# Mutations in a Nanobody against an ArsR-type Domain Protein

## The starting pose

The target is an HTH arsR-type domain-containing protein from Bacillota; proteins of this family are typically DNA-binding transcriptional regulators.

Target sequence: MDNKPNKEQIIDIFRQCIPFFNVLADENRQNIIMLLAEEEEGLNVNKITEGISLSRPAISHHLKILKQAGFVGIKKVGTENFYFLTLKSPIEKIKLLMSFIEGTCHFR

The binder is a nanobody, numbered sequentially along the chain shown.

Starting design: EVQLVESGGGLVQAGGSLRLFCAASGFTLSDYHTAWLRQAPGKRREWVALILLSGSTIYADSVKDRFTISRDNAKNTVSLQMNSLKPEDTAIYFCARIDSGGKQLWGQGTQVTVSS

Every effect reported here rests on how a structure prediction model scores the interface; the structures too are computed, and nothing is measured.

The starting design sits across two helices of the target and its N-terminal loop. CDR2 does most of the work. Its Leu52 packs on the target's Glu92 and Lys93, Ser54 hydrogen-bonds to Glu92, Ser56 to Ser89, and Ile58 packs on Ile13, Gln16 and Lys93. From CDR1, His33 packs on Glu92. In CDR3, Ile98 meets Phe100 and Gln104 pairs with Asn3 through the backbone. The framework residue Trp47 rests on Gln9, Ile13 and Phe100.

## CDR2 against Glu92 and the Ile13 pocket

The first mutant combines H33R + S54Y + I58F, replacing the binder's contacts with Glu92 at 33 and 54 and its packing on Ile13, Gln16 and Lys93 at 58. After these mutations, the binder is predicted to hold on to the target far more loosely than the incumbent does. The model finds no placement it can trust, so the contacts cannot say which mutation is at fault. The starting design remains the incumbent.

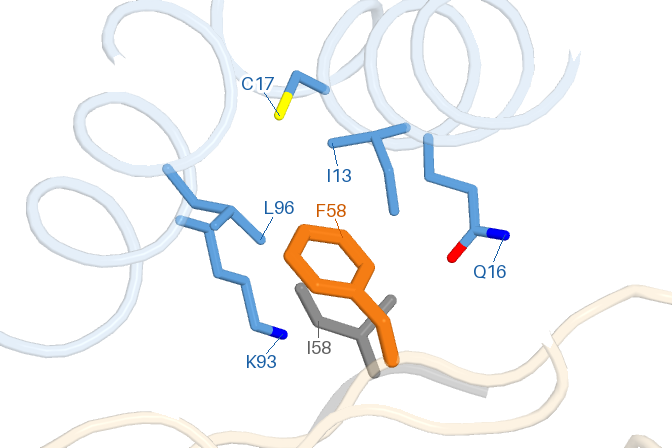
Close-up of I58F, old side chain gray and new one orange, with the target's Ile13, Gln16, Cys17, Lys93 and Leu96 in blue. These views use one predicted model apiece and draw its polar contacts as dashes; the description keeps to bonds found in a majority of the models.

The next mutant is S54D + I58F + S100R. Ser54 hydrogen-bonds to the target's Glu92, Ile58 packs as before, and Ser100 in CDR3 only grazes Ser99. Affinity of the binder for the target, with the incumbent as reference, is predicted to decrease greatly. Again the pose is unreliable; one plausible factor is that Asp54 brings negative charge towards Glu92. The incumbent stays.

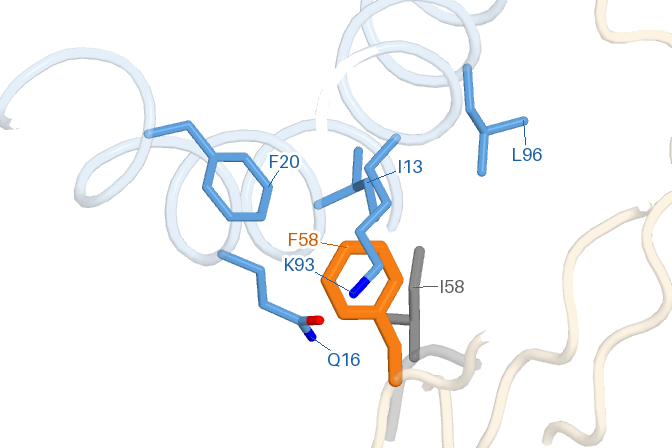
Close-up of I58F with the target's Ile13, Gln16, Phe20, Lys93 and Leu96.

S54Y + I58F + L105H keeps two mutations of the first mutant and adds one at Leu105, a CDR3 residue without a steady target contact. Next to the incumbent, this mutant is predicted to bind the target better. Tyr54 packs on Lys88 and Glu92 and keeps a backbone hydrogen bond to Glu92, while Phe58 adds Cys17 and Leu96 to its neighbours; His105 makes only slight contact with Asn3. The larger aromatic side chains probably cover more of the helix, though the gain belongs to the set. This mutant becomes the incumbent.

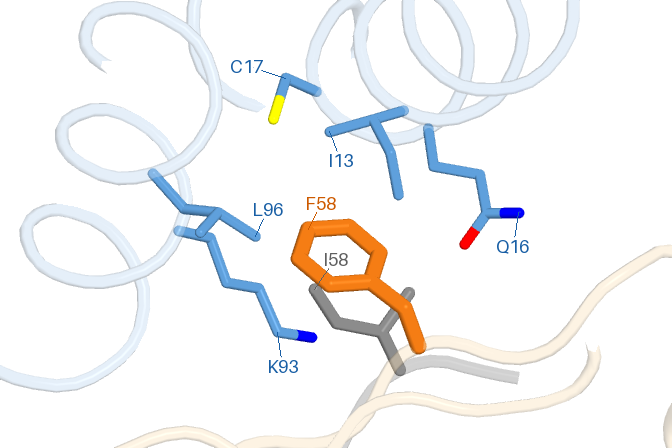
Close-up of I58F with the target's Ile13, Gln16, Cys17, Lys93 and Leu96.

L53E + Y54D + K103T follows. Leu53 gives a backbone hydrogen bond to the target's Glu92, Tyr54 packs on Lys88 and Glu92, and Lys103 lies loosely near Asn3 and Lys4. The thing to know about this combination is that it is predicted to weaken the interaction with the target severely. No dependable pose emerges, but two new acids close to Glu92 would likely repel it. The incumbent is unchanged.

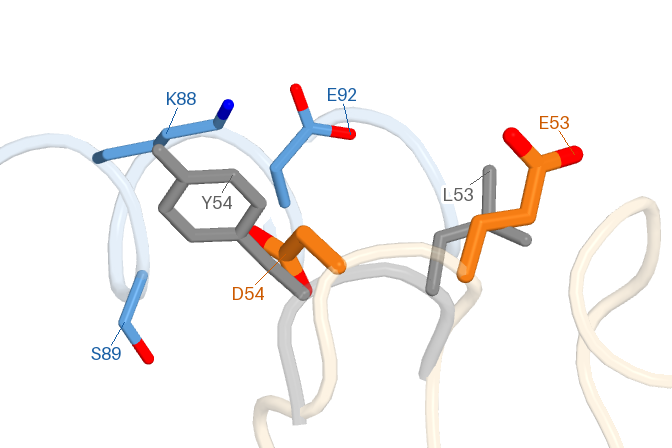
Close-up of Y54D and L53E with the target's Lys88, Ser89 and Glu92.

## CDR1 and the base of CDR2 over Leu96

H33R + L50I changes His33, which packs on the target's Glu92 and Leu96, and Leu50, which touches Gln9, Ile13 and Leu96 only lightly. After these mutations, the binder is predicted to hold on to the target more tightly than the incumbent does. Arg33 still packs on Leu96, Ile50 packs on Leu96 and Phe100, and the unchanged Ser56 gains contacts with Ser89 and Glu92. Nonpolar Ile50 suits its nonpolar neighbours, but the two mutations are not separated. The pair is carried forward as the new incumbent.

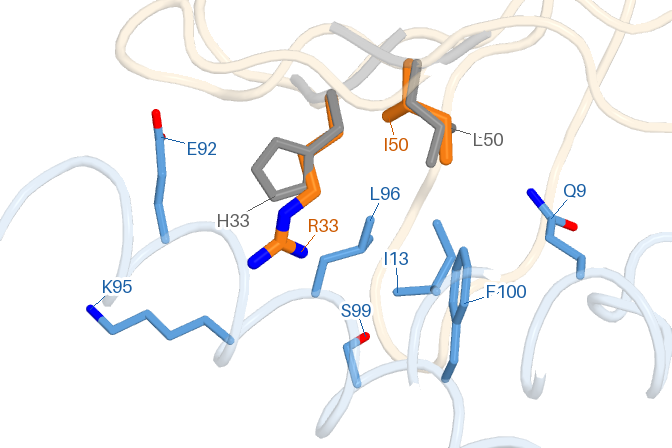
Close-up of L50I and H33R with the target's Gln9, Ile13, Glu92, Lys95, Leu96, Ser99 and Phe100.

## The CDR3 tip near Ser99

L53N + S100M + G101N alters two backbone hydrogen bonds, from Leu53 to the target's Glu92 and from Gly101 to Ser99, along with the glancing contact of Ser100. Affinity of the binder for the target, with the incumbent as reference, is predicted to be maintained. Both bonds disappear, as does Gly102's to Ser99, while Arg33 gains a hydrogen bond to Ser99 and Ile98 packs on Leu96. Losses and gains perhaps offset each other. The mutant is not carried forward.

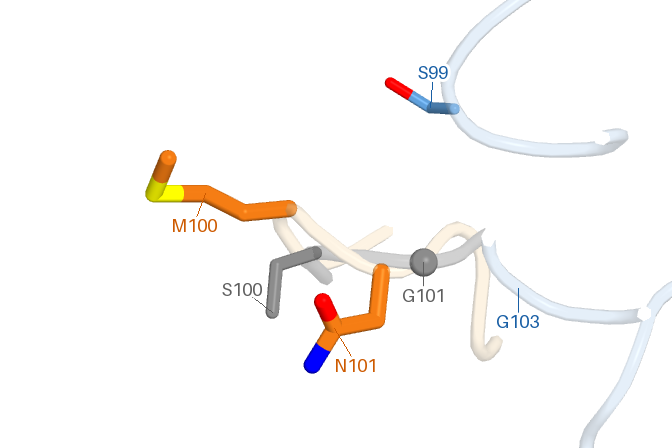
Close-up of G101N and S100M with the target's Ser99 and Gly103.

## Aromatic and polar contacts of CDR2

F58Y + K103R changes Phe58, packed among the target's Ile13, Gln16, Cys17, Lys93 and Leu96, and Lys103, which barely reaches Asn3. Next to the incumbent, this mutant is predicted to bind the target far worse. The pose is too uncertain to read; a polar hydroxyl in a largely nonpolar pocket may contribute. The incumbent stands.

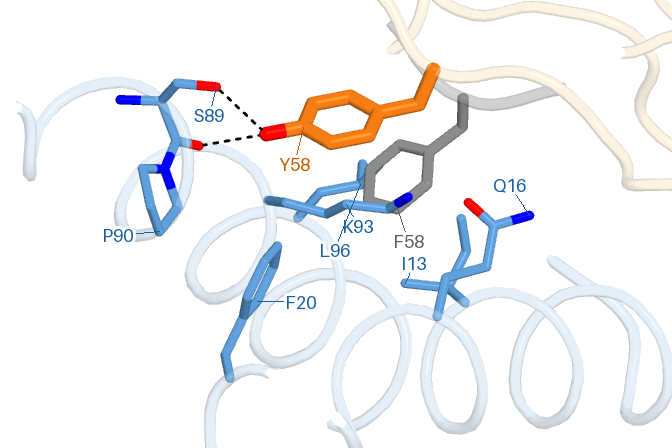
Close-up of F58Y with the target's Ile13, Gln16, Phe20, Ser89, Pro90, Lys93 and Leu96.

In R33K + Y54I + S56T, Arg33 starts out packed on the target's Leu96, Tyr54 on Lys88 and Glu92, and Ser56 hydrogen-bonded to Ser89 and Glu92. The thing to know about this combination is that it is predicted to weaken the interaction with the target drastically. Without a credible pose the cause stays open, though Ile54 does lose the aromatic ring. The incumbent is retained.

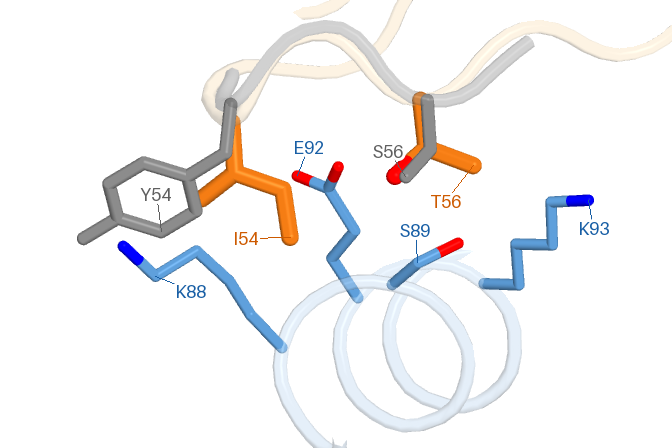
Close-up of S56T and Y54I, laid onto the earlier design's pose, with the target's Lys88, Ser89, Glu92 and Lys93.

L29F + T57L + G101N involves Leu29, which has no steady target contact, and backbone hydrogen bonds from Thr57 to the target's Lys93 and from Gly101 to Ser99. After these mutations, the binder is predicted to hold on to the target far more loosely than the incumbent does. Phe29 still touches nothing steadily, and both hydrogen bonds give way to slight contacts. Arg33 gains one to Ser99. These changes do not fully explain so large a drop, and the incumbent stays.

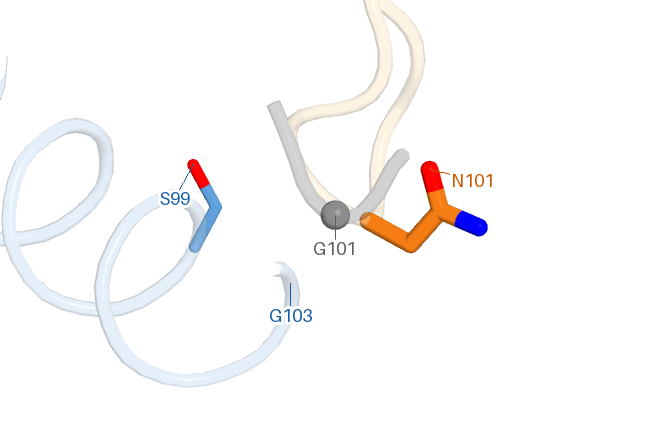
Close-up of G101N with the target's Ser99 and Gly103.

R33Y + F58W replaces Arg33, packed on the target's Leu96, and Phe58 in its pocket. Affinity of the binder for the target, with the incumbent as reference, is predicted to decrease greatly. Tyr33 gains contacts with Glu92, but Trp58 gives up Gln16 and Cys17, and backbone hydrogen bonds from Tyr54 and Ser56 to Glu92 vanish. Tryptophan may simply be too large here. The incumbent is kept.

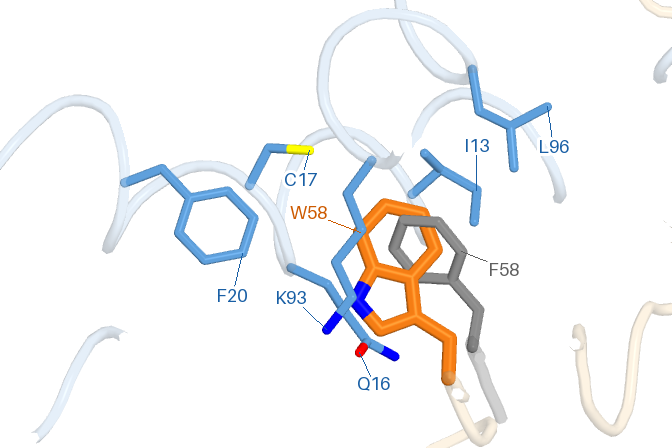
Close-up of F58W with the target's Ile13, Gln16, Cys17, Phe20, Lys93 and Leu96.

L52P + H105F affects Leu52, which packs on the target's Glu92, Lys93 and Leu96, and His105, which hardly meets Asn3. Next to the incumbent, this mutant is predicted to bind the target far worse. Pro52 packs on Glu92 alone, and backbone hydrogen bonds from Leu53 and Tyr54 to Glu92 are lost; Phe105 does pack on Met1. The smaller proline side chain probably covers less of the helix. The incumbent remains.

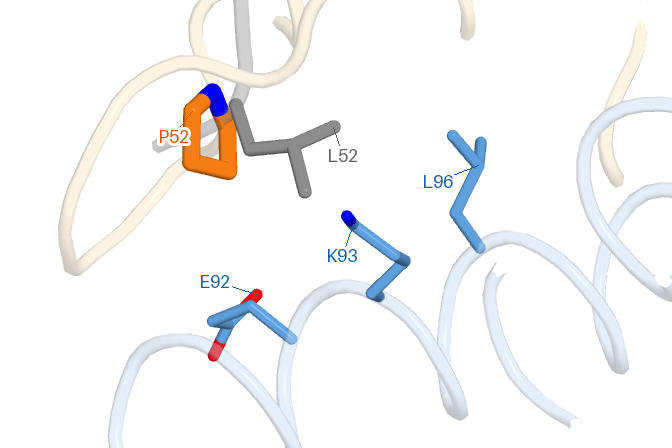
Close-up of L52P with the target's Glu92, Lys93 and Leu96.

L52W + L53E + G55N alters the same Leu52, the backbone hydrogen bond of Leu53 to the target's Glu92, and Gly55, which lightly touches Glu92. The thing to know about this combination is that it is predicted to weaken the interaction with the target severely. The model commits to no pose; negative charge at Glu53, near Glu92, is a likely handicap. Nothing is carried forward.

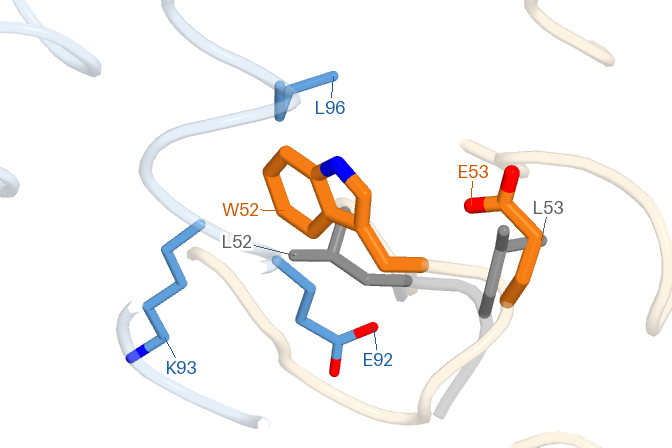
Close-up of L52W and L53E, laid onto the earlier design's pose, with the target's Glu92, Lys93 and Leu96.

G55K + S56V changes Gly55, again a marginal contact, and Ser56, with its hydrogen bonds to the target's Ser89 and Glu92. After these mutations, the binder is predicted to hold on to the target more loosely than the incumbent does. Val56 still packs on Ser89, Glu92 and Lys93 but makes no hydrogen bonds, and Lys55 finds no steady partner. Valine's lack of a hydroxyl plausibly matters. The incumbent stays.

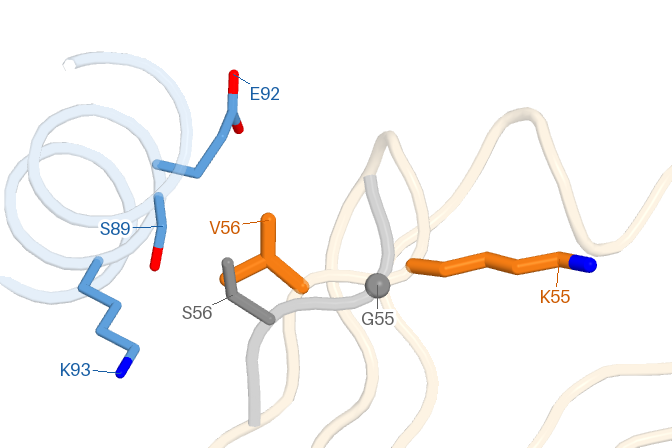
Close-up of S56V and G55K with the target's Ser89, Glu92 and Lys93.

S56T + F58D + K103N touches Ser56, Phe58 in its pocket, and Lys103 near the target's Asn3. Affinity of the binder for the target, with the incumbent as reference, is predicted to decrease greatly. No pose is reliable, but a charged Asp58 is likely a poor match for Ile13 and Leu96. The incumbent holds.

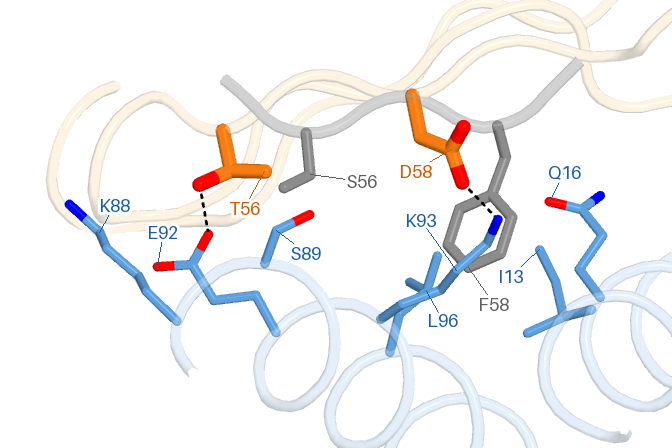
Close-up of F58D and S56T with the target's Ile13, Gln16, Lys88, Ser89, Glu92, Lys93 and Leu96.

## CDR1 support and the N-terminal loop

L29F + Y32S + L53N changes two CDR1 residues without steady target contacts and Leu53, which gives a backbone hydrogen bond to the target's Glu92. Next to the incumbent, this mutant is predicted to bind the target better. Asn53 keeps that bond, while Phe29 and Ser32 still touch nothing steadily. Elsewhere, Arg33 gains a hydrogen bond to Ser99, Ile98 packs on Leu96 and Gln104 adds a backbone bond to Asn3, against lost bonds from Gly101 and Gly102 to Ser99. The benefit seems indirect and cannot be assigned to one mutation. This mutant becomes the incumbent.

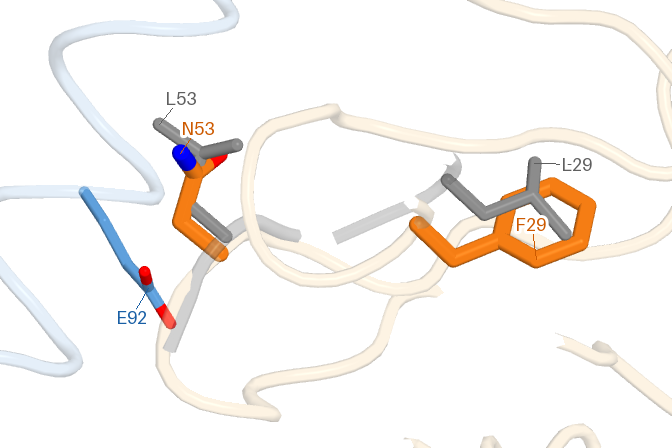
Close-up of L53N and L29F with the target's Glu92.

I50L + T57L + Q104F replaces Ile50, packed on the target's Leu96 and Phe100; Thr57, with its backbone bond to Lys93; and Gln104, bonded to Asn3 and Gln9. The thing to know about this combination is that it is predicted to weaken the interaction with the target. Phe104 keeps its backbone bonds to Asn3 and packs on Pro5 and Phe100, but loses Gln9, and Leu50 and Leu57 make only slight contacts. The binder's Asp61 also comes near Asp12, where like charges may repel. The incumbent stays.

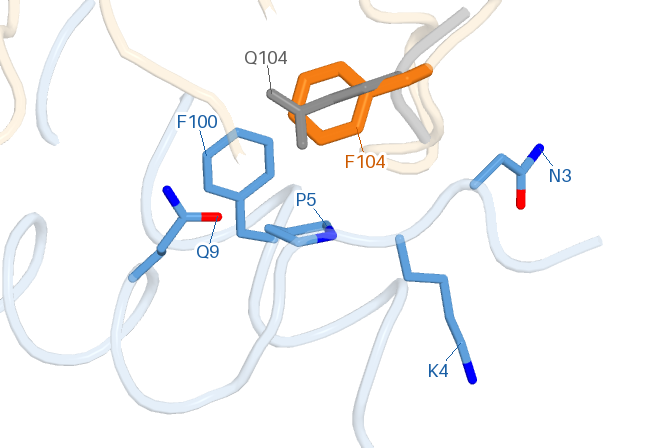
Close-up of Q104F with the target's Asn3, Lys4, Pro5, Gln9 and Phe100.

S56G + Y59Q changes Ser56, bonded to the target's Ser89 and Glu92, and Tyr59, with its backbone bond to Gln16. After these mutations, the binder is predicted to hold on to the target more loosely than the incumbent does. Gln59 preserves the backbone bond, but Gly56 has no steady contact, presumably because it has no side chain to offer. The incumbent is unchanged.

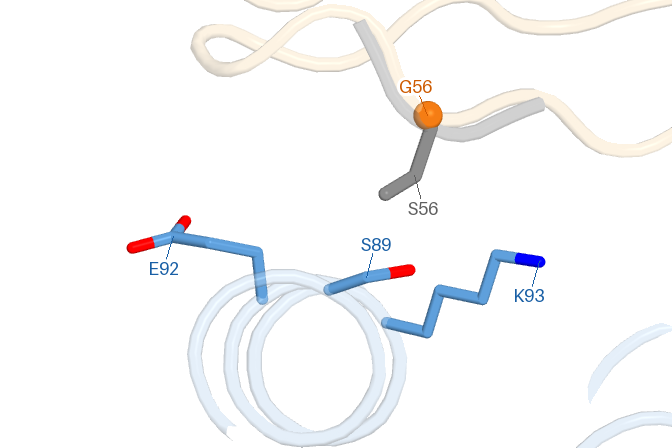
Close-up of S56G with the target's Ser89, Glu92 and Lys93.

L52M + F58W + G101P alters Leu52 on the target's Glu92, Lys93 and Leu96, Phe58 in its pocket, and Gly101, which skims Ser99 and Gly103. Affinity of the binder for the target, with the incumbent as reference, is predicted to decrease greatly. The pose cannot be trusted; the bulk of Trp58 is one possible cause. The incumbent is kept.

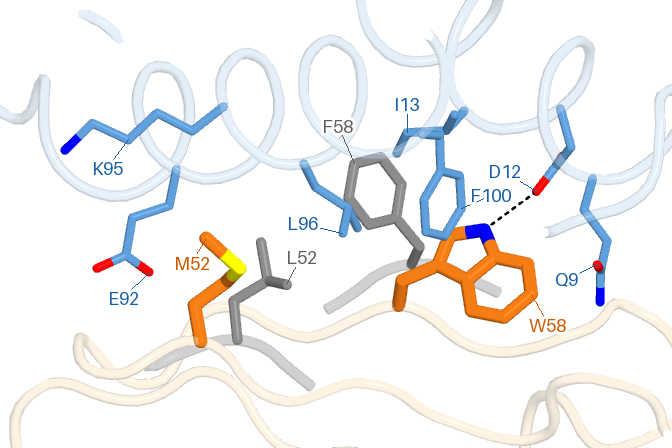
Close-up of F58W and L52M with the target's Gln9, Asp12, Ile13, Glu92, Lys95, Leu96 and Phe100.

## The resulting interface

The best design overall is the L29F + Y32S + L53N mutant, which also carries H33R, L50I, S54Y, I58F and L105H. It is predicted to bind far better than the starting design.

Final design: EVQLVESGGGLVQAGGSLRLFCAASGFTFSDSRTAWLRQAPGKRREWVAIILNYGSTFYADSVKDRFTISRDNAKNTVSLQMNSLKPEDTAIYFCARIDSGGKQHWGQGTQVTVSS

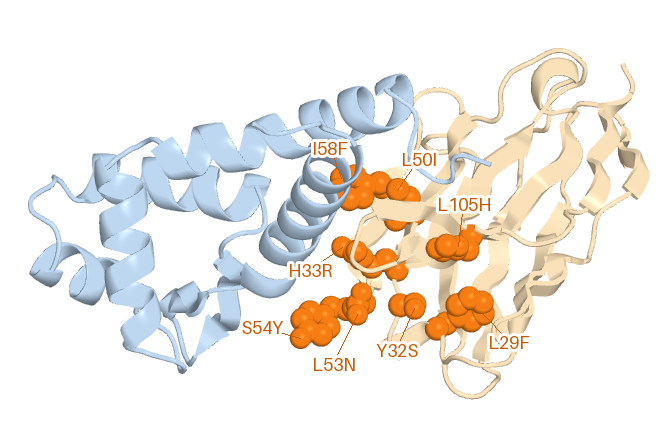
The whole final complex, target pale blue and binder pale orange, with the side chains that differ from the start as orange spheres.

## What this target wants from a binder

The predictions favor a CDR2 that lies along the target's Ser89–Leu96 helix face and reaches Ile13. Position 58 favors phenylalanine: tyrosine, tryptophan and aspartate all fare far worse, though always alongside other mutations. Position 52 favors leucine over proline, tryptophan or methionine, with the same caveat. Position 54 favors tyrosine, which packs on Lys88 and Glu92, and position 56 favors a small hydroxyl-bearing serine; threonine, valine and glycine all appear in weaker mutants.

Near Glu92, added acid is best avoided at 53 and 54, whereas either leucine or asparagine is tolerated at 53. Nonpolar isoleucine at 50 and arginine at 33 accompany gains over Leu96, but neither is tested alone. At the N-terminal loop, Gln104 appears worth keeping for its contacts with Asn3 and Gln9. Since most mutations arrive in company, these preferences are best treated as hypotheses for single-mutation tests.